Designing a minibinder against a Caulobacter mirabilis DUF427 protein

The binder covers an exposed strand edge and the neighbouring loops of a DUF427 domain-containing protein from Caulobacter mirabilis. This surface offers backbone groups for hydrogen bonding and a small hydrophobic patch, with polar and charged side chains nearby.

Target sequence: MGRRALRDGRFAMSQVGSRFSLSAVPGRVRVLFEGHEVADSARTLALTETGRKPVFYFPREDVQMSVLKANGHVTINADLGRAAWFTIMRDAKIVEDVAWAYDQPIGEAELIAGYVSFRPEHVEFETEGLVNPVLHVPPMDPPYAD

Starting binder, 67 residues: SPEWVRRLAGVLLLMPGEYDLTELEKRVTEMLRKGDRTAQQLMAALERGDVEAAKAATREIIRQADQ

This is the structural model for those sequences.
């Protein structure tokens, strides 16, 4: 669904189709913040909402949660549920809203319960081993960034 | 979080798209402090469980904030 005639605002992040798909990402995916590894998983899921770019989700146990602090920011996605957001605090760097998680996703999104995703403008995604280009994350459209 | 915020979250789950609940909470709170009629209509709709009225008030609040 297009939004050509409508202005996106701070409170309404986007209007997209209501369906999504989930697929396993073969191989390992690493997430780097300022060159430091904050995630490394062989169990990454790719979630693709209709009309959006894929978003990588990482099992929480594969994420360095010690550098992430829940910041109380909440967004609502009609197809996925309620997302809680995290600030990364590492050394002298503080970046708000770098990551999010759906702890109680709705319906078929249940598979990403507790998984963590990252805004692509703040991290670098790297793959290792025999993975194809579809496993490289294109620019993502996070819940409220435009 | 306050009960009305939890009810608003439930209404947003019935509206297509994505919404920033935290920012909406701040906005509605500020609007209520100023006596804003649309924010009052939202609160009344949430209290009585009128989902369509709550959606309409929410859309209007979002529209005003985007200007």

At the start, binder residues G17, Y19, L21 and T22 form backbone hydrogen bonds along the target's V74 to A78 stretch. Binder L12, L13 and L21 gather around target I76, while several other residues meet the target near F11. All structures and effects on binding described here come from computational prediction, not from experiment. Each variant is built on the template, meaning the best design so far, and compared with it.

Variant 1. Q: Does R6D make this a better binder? A: Yes, it is predicted to. R6, in the binder's first helix, has no stable contact with the target, whereas D6 forms a salt bridge with target R82. Offering a negative charge to this arginine in place of a positive one probably explains the gain. R6D enters the template.

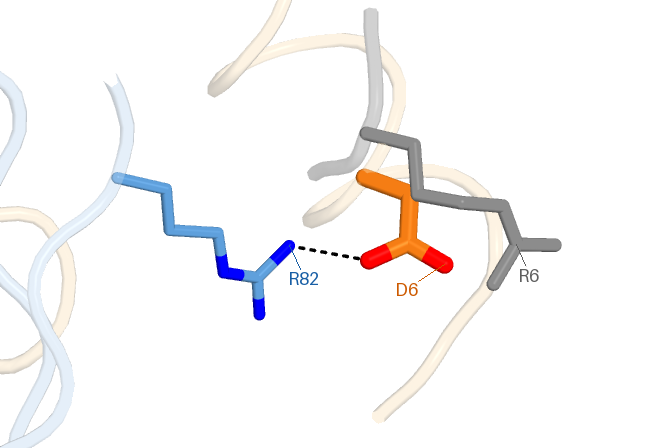
R6D is shown with target R82, with the old side chain in gray, the new one in orange and the target in blue. These views use one predicted model apiece and draw its polar contacts as dashes; the text follows the consensus of the predictions, so the two can differ.

Variant 2. Q: What do G10N and E23K do to binding? A: They enhance predicted binding. G10 has no lasting contact, but N10 hydrogen bonds to target R82, and the binder shifts, with its A9 now resting against the same arginine. Position 23 has no steady partner in either the template or the variant. The fuller engagement of R82 is the likelier cause, though neither substitution is tested alone. Both are carried forward.

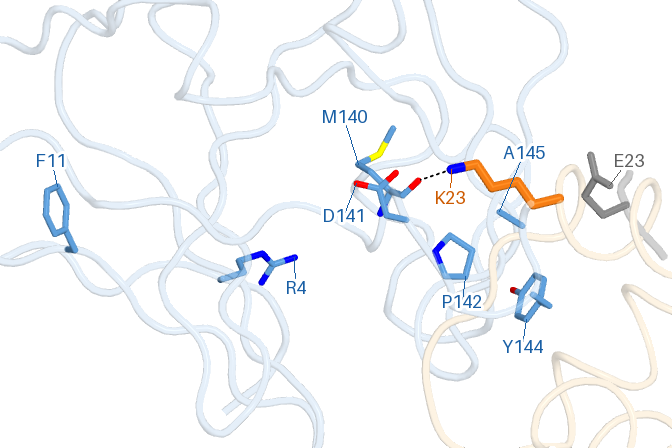
E23K is shown with target residues including R4, F11, D141 and Y144.

Variant 3. Q: Is binding impaired by K34Q? A: No, it is predicted to be preserved. The pose shifts, but neither lysine nor glutamine at this site in the binder's second helix keeps hold of the target, so the charge seems dispensable. The template retains K34.

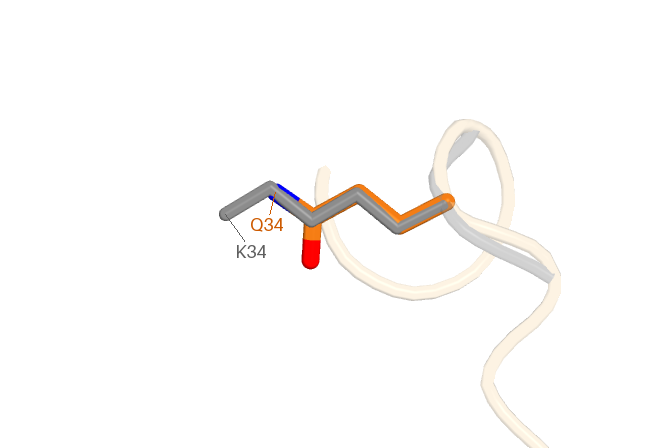
K34Q is shown with the old binder laid onto the new pose and no target residue near enough to draw.

Variant 4. Q: Do L12S and L24M weaken binding? A: Yes, predicted binding is far weaker. In the first helix, S12 still touches target I76 as L12 does, and binder Y19 gains a contact with I76. Position 24 has no stable contact before or after. A small polar serine probably covers the isoleucine much less well than leucine, although L24M may share the blame. Neither is kept.

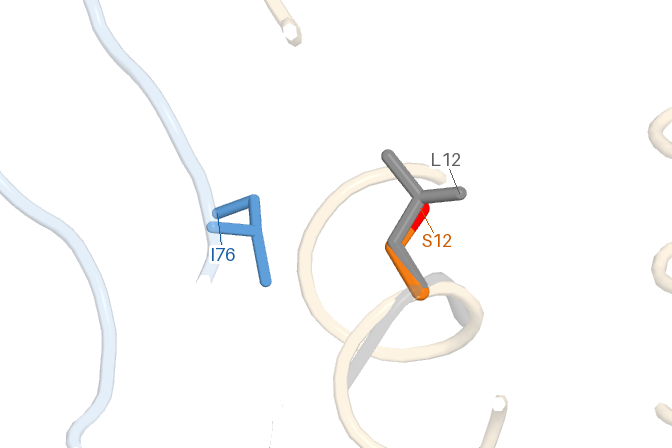
L12S is shown with target I76.

Variant 5. Q: Are L21I and A65M expected to enhance or reduce affinity? A: They are expected to reduce it. I21, in the second helix, keeps the backbone bond to target V74 and the packing against V74 and I76. In the fourth helix, M65 reaches target P143 where alanine has no steady partner, but binder A9 loses touch with target R82. Isoleucine branches closer to the backbone and may fit less well, though the two effects cannot be separated. The template stands.

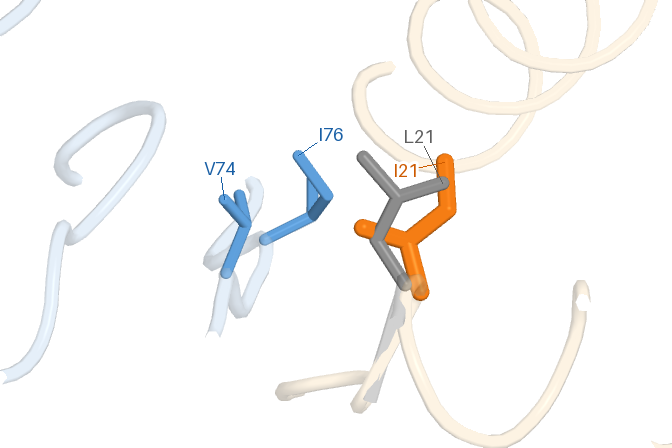
L21I is shown with target V74 and I76.

Variant 6. Q: Is binding lost with P16M and E18D? A: Yes, modelled binding declines. Binder loop position 16 only grazes target A78 either way. In the binder's strand, D18 keeps the salt bridge to target R52 and is no longer close to E49, but trades glutamate's contacts with N77 for a hydrogen bond to the A78 backbone. Binder G17 loses its own backbone bond to A78. The shorter acid, the loss of proline or both may disturb this pairing, and both are dropped.

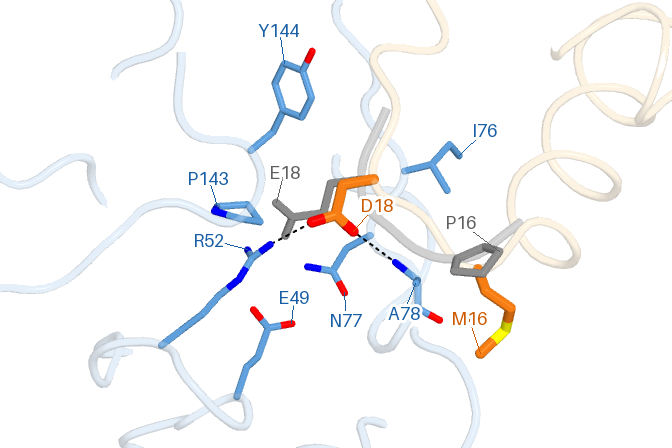
E18D and P16M are shown with target residues including E49, R52, N77 and A78.

Variant 7. Q: Do A9S and L24I make a better binder? A: No, the prediction is about the same. S9 hydrogen bonds to target R82 where alanine packs against it, while binder D6 loses its salt bridge to that arginine. One polar interaction may simply offset the other. Position 24 again has no lasting contact, and the template is unchanged.

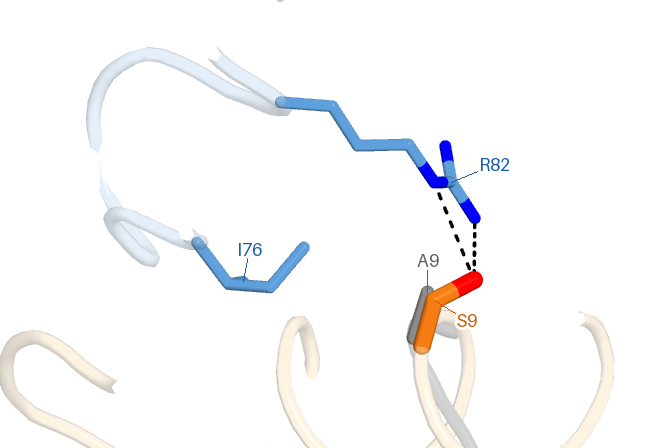
A9S is shown with target I76 and R82.

Variant 8. Q: How do L12M and G17L affect binding? A: They impair it in the model. M12 still lies against target I76. L17 keeps the loop's backbone bond to target A78 and adds packing against I76, while the pose shifts and binder D20 meets target M140. These contacts do not explain the decline. The loop may need glycine's flexibility, or methionine may fit less snugly than leucine. Neither substitution is adopted.

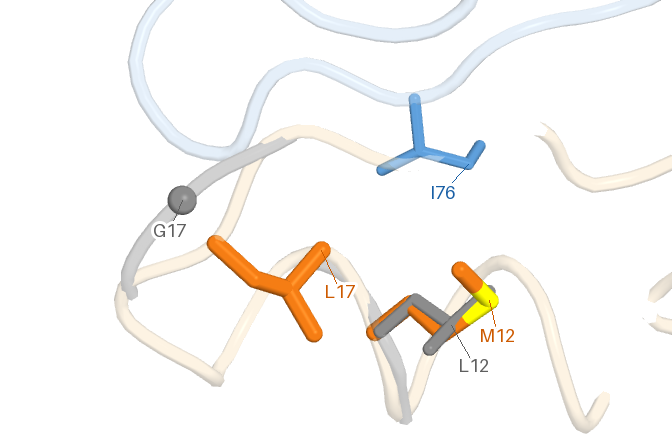
G17L and L12M are shown with target I76.

Variant 9. Q: Is binding impaired by L12E and D20E? A: Yes, it is predicted to be severely impaired. In the template, L12 rests on target I76, while strand residue D20 hydrogen bonds to target H73 and packs against H73 and T75. The variant cannot be placed reliably, so its contacts are unknown. A charge against I76 is plausibly costly, and the longer acid at 20 may also miss H73. Both are discarded.

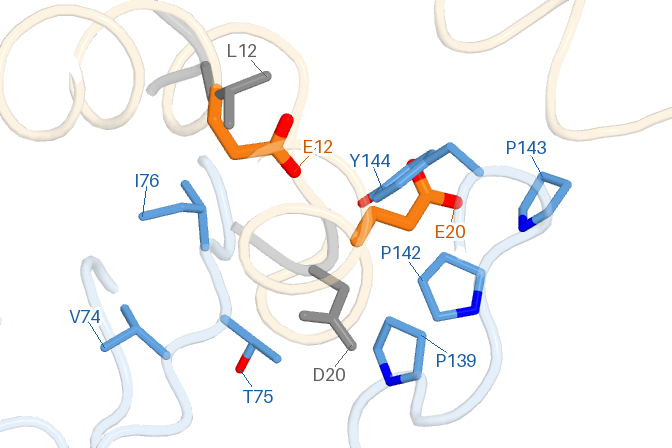
D20E and L12E are laid onto the earlier design's pose, with target residues including V74, T75, I76 and P142.

Variant 10. Q: Does L21D weaken binding? A: Yes, computed binding falls sharply. L21 bonds to the backbone of target V74 and covers the side chains of V74 and I76, whereas with aspartate no dependable pose emerges. Burying a carboxylate on this nonpolar patch would strip away its water without supplying a partner, which likely accounts for the fall. L21 stays.

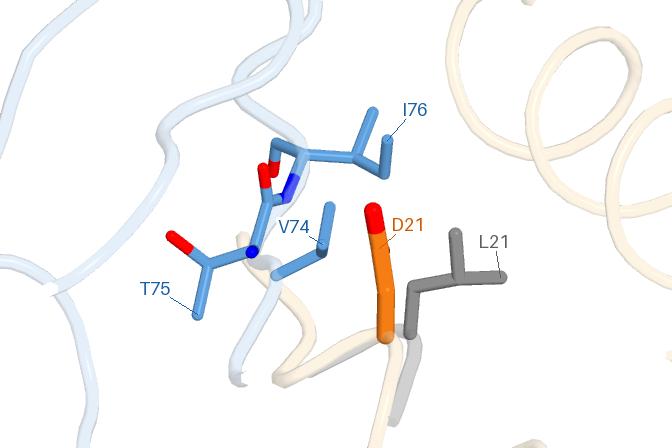
L21D is laid onto the earlier design's pose, with target V74, T75 and I76.

Variant 11. Q: Should P16G and T29V raise or lower affinity? A: They are expected to raise it. Position 16 only brushes target A78 before and after, and position 29 in the second helix has no stable contact, so the interface offers no clear reason. Glycine might relax the loop, or valine might stabilise the binder's fold. Both join the template.

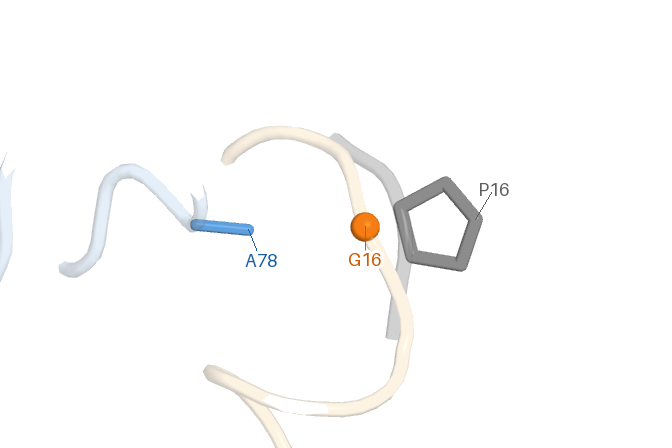
P16G is shown with target A78.

Variant 12. Q: Is binding lost with E18R? A: No, predicted binding is preserved. E18 forms a salt bridge with target R52 while sitting near the like-charged E49. R18 reverses this, pairing with E49 and lying against R52. In a shifted pose, it keeps the packing on target N77, touches P143 and hydrogen bonds to the P142 backbone instead of N77, while binder Y19 meets target I76. Either charge finds both attraction and repulsion, which may explain the tie. E18 remains.

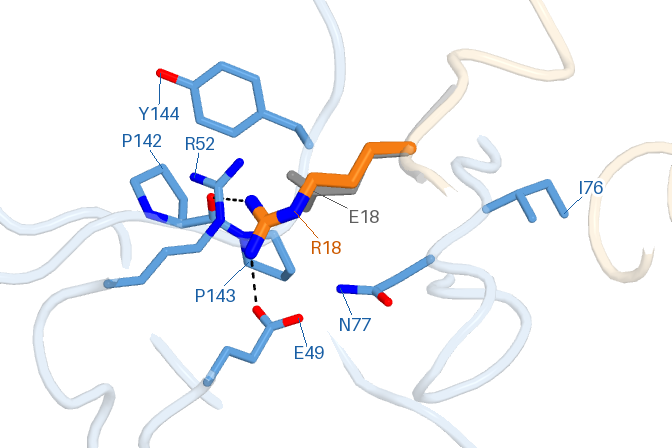
E18R is shown with target residues including E49, R52, N77, P142 and P143.

Variant 13. Q: Do D6R and R27V make this a better binder? A: No, a far worse one by prediction. D6 holds target R82 through a salt bridge and a backbone hydrogen bond, but R6 hardly reaches it, and the pose shifts. In the second helix, V27 gives up only a glancing contact with target Y144. Given variant 1, the charge reversal at position 6 is the likelier cause. Neither is carried forward.

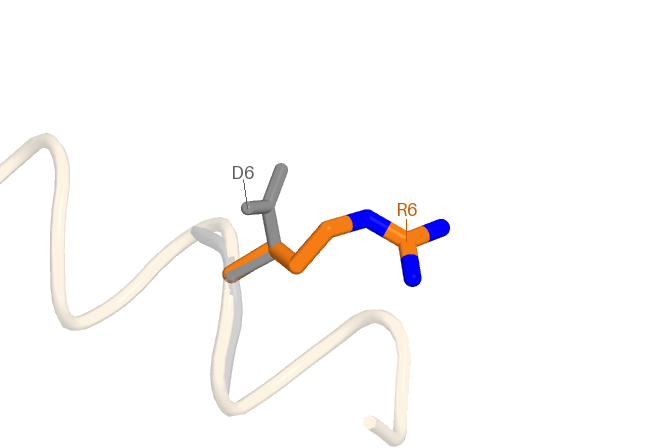
D6R is shown with the old binder laid onto the new pose and no target residue close enough to draw.

Variant 14. Q: Do L12Q and Y19S weaken binding? A: Yes, in the model they do. Q12 still contacts target I76, and S19 keeps the strand's backbone bond to it, so no lost contact explains the result. Polar glutamine may be a poorer neighbour for isoleucine, consistent with the earlier variants at position 12, but removing the tyrosine ring could also matter. The template stays as it is.

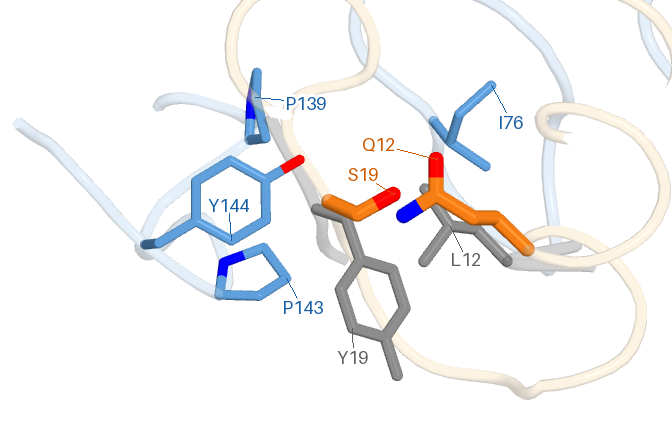
Y19S and L12Q are shown with target I76, P139, P143 and Y144.

Variant 15. Q: Is binding impaired by L21F? A: Yes, the predicted loss is large. F21 keeps leucine's backbone bond to target V74 and its packing against V74 and I76. Elsewhere, binder D6 loses its backbone hydrogen bond with target R82, and binder D20 loses contact with target T75. The bulky ring may unsettle the surrounding interface, suggesting that shape matters here as well as hydrophobicity. L21 is retained.

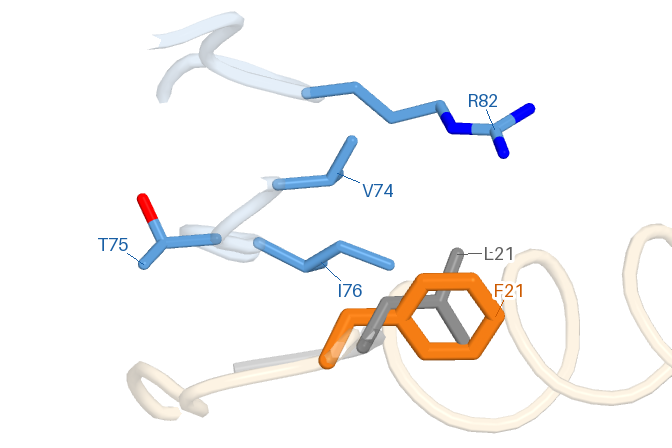
L21F is shown with the old binder laid onto the new pose, alongside target V74, T75, I76 and R82.

Variant 16. Q: Does R27S weaken binding? A: No, modelled binding looks unaffected. Serine loses arginine's faint contact with target Y144, and the pose shifts without apparent cost. This tolerance supports the inference that D6R does most of the damage in variant 13. The template keeps R27.

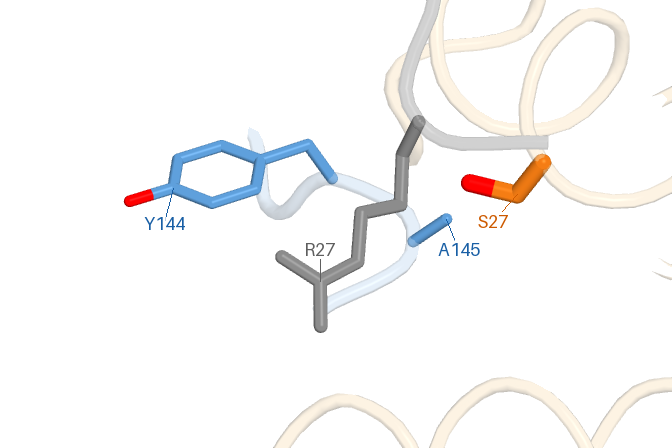
R27S is shown with target Y144 and A145.

Variant 17. Q: Is E30N expected to enhance or reduce affinity? A: It is expected to do neither. This position in the second helix has no steady target contact as glutamate or asparagine, so removing the charge probably changes little at the interface. The substitution is not kept.

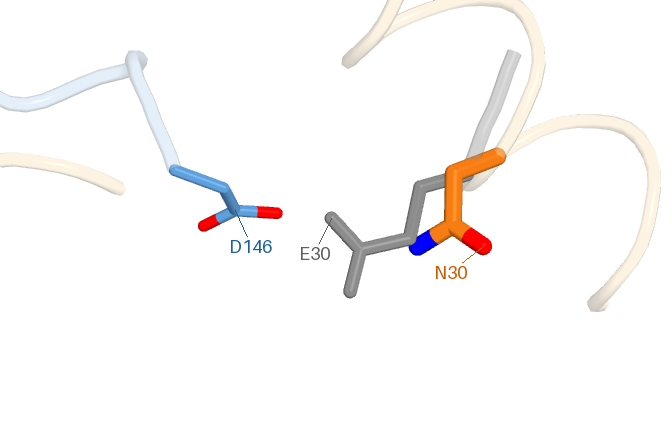
E30N is shown with target D146.

The best design overall is variant 11, which carries R6D, G10N, P16G, E23K and T29V. It is predicted to bind far better than the starting design, and its interface is modelled with confidence.

Final binder: SPEWVDRLANVLLLMGGEYDLTKLEKRVVEMLRKGDRTAQQLMAALERGDVEAAKAATREIIRQADQ

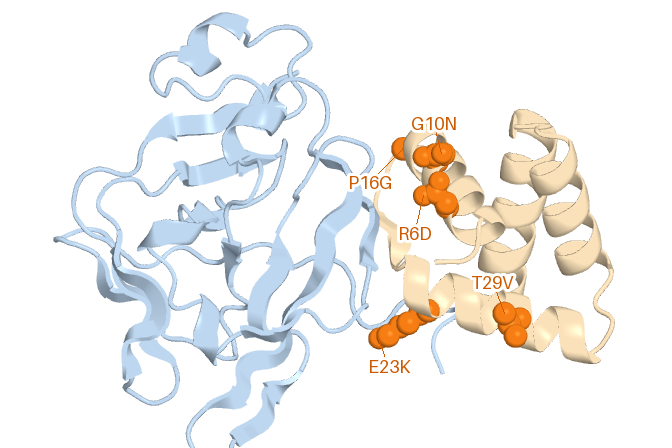
The whole final complex is shown with the target in pale blue, the binder in pale orange and the side chains that differ from the start as orange spheres.

Against this target, the predictions favor a binder whose residues 17 to 22 pair with the backbone of target V74, I76 and A78, with leucines at 12, 13 and 21 covering the hydrophobic patch. The evidence is clearest at 21, where either an acid or an aromatic ring alone is very costly. Every variant replacing L12 also fares worse, though each carries a second substitution, and L13 is untested.

They also favor surrounding target R82 with an acid at binder position 6, a small residue at 9 and, less certainly, a hydrogen-bonding asparagine at 10. Position 18 accepts a long side chain of either charge near target E49 and R52, while D20 supplies a hydrogen bond to target H73. The best design has glycines at 16 and 17, though neither is tested alone. Its K23, L24 and A65 rest against target Y144, but these contacts are not consistent across designs, and positions 27, 30 and 34 tolerate the neutral polar replacements tried. The changes to avoid, as predicted, are a positive charge facing target R82, polar or charged side chains against V74 and I76, and extra bulk at binder position 21.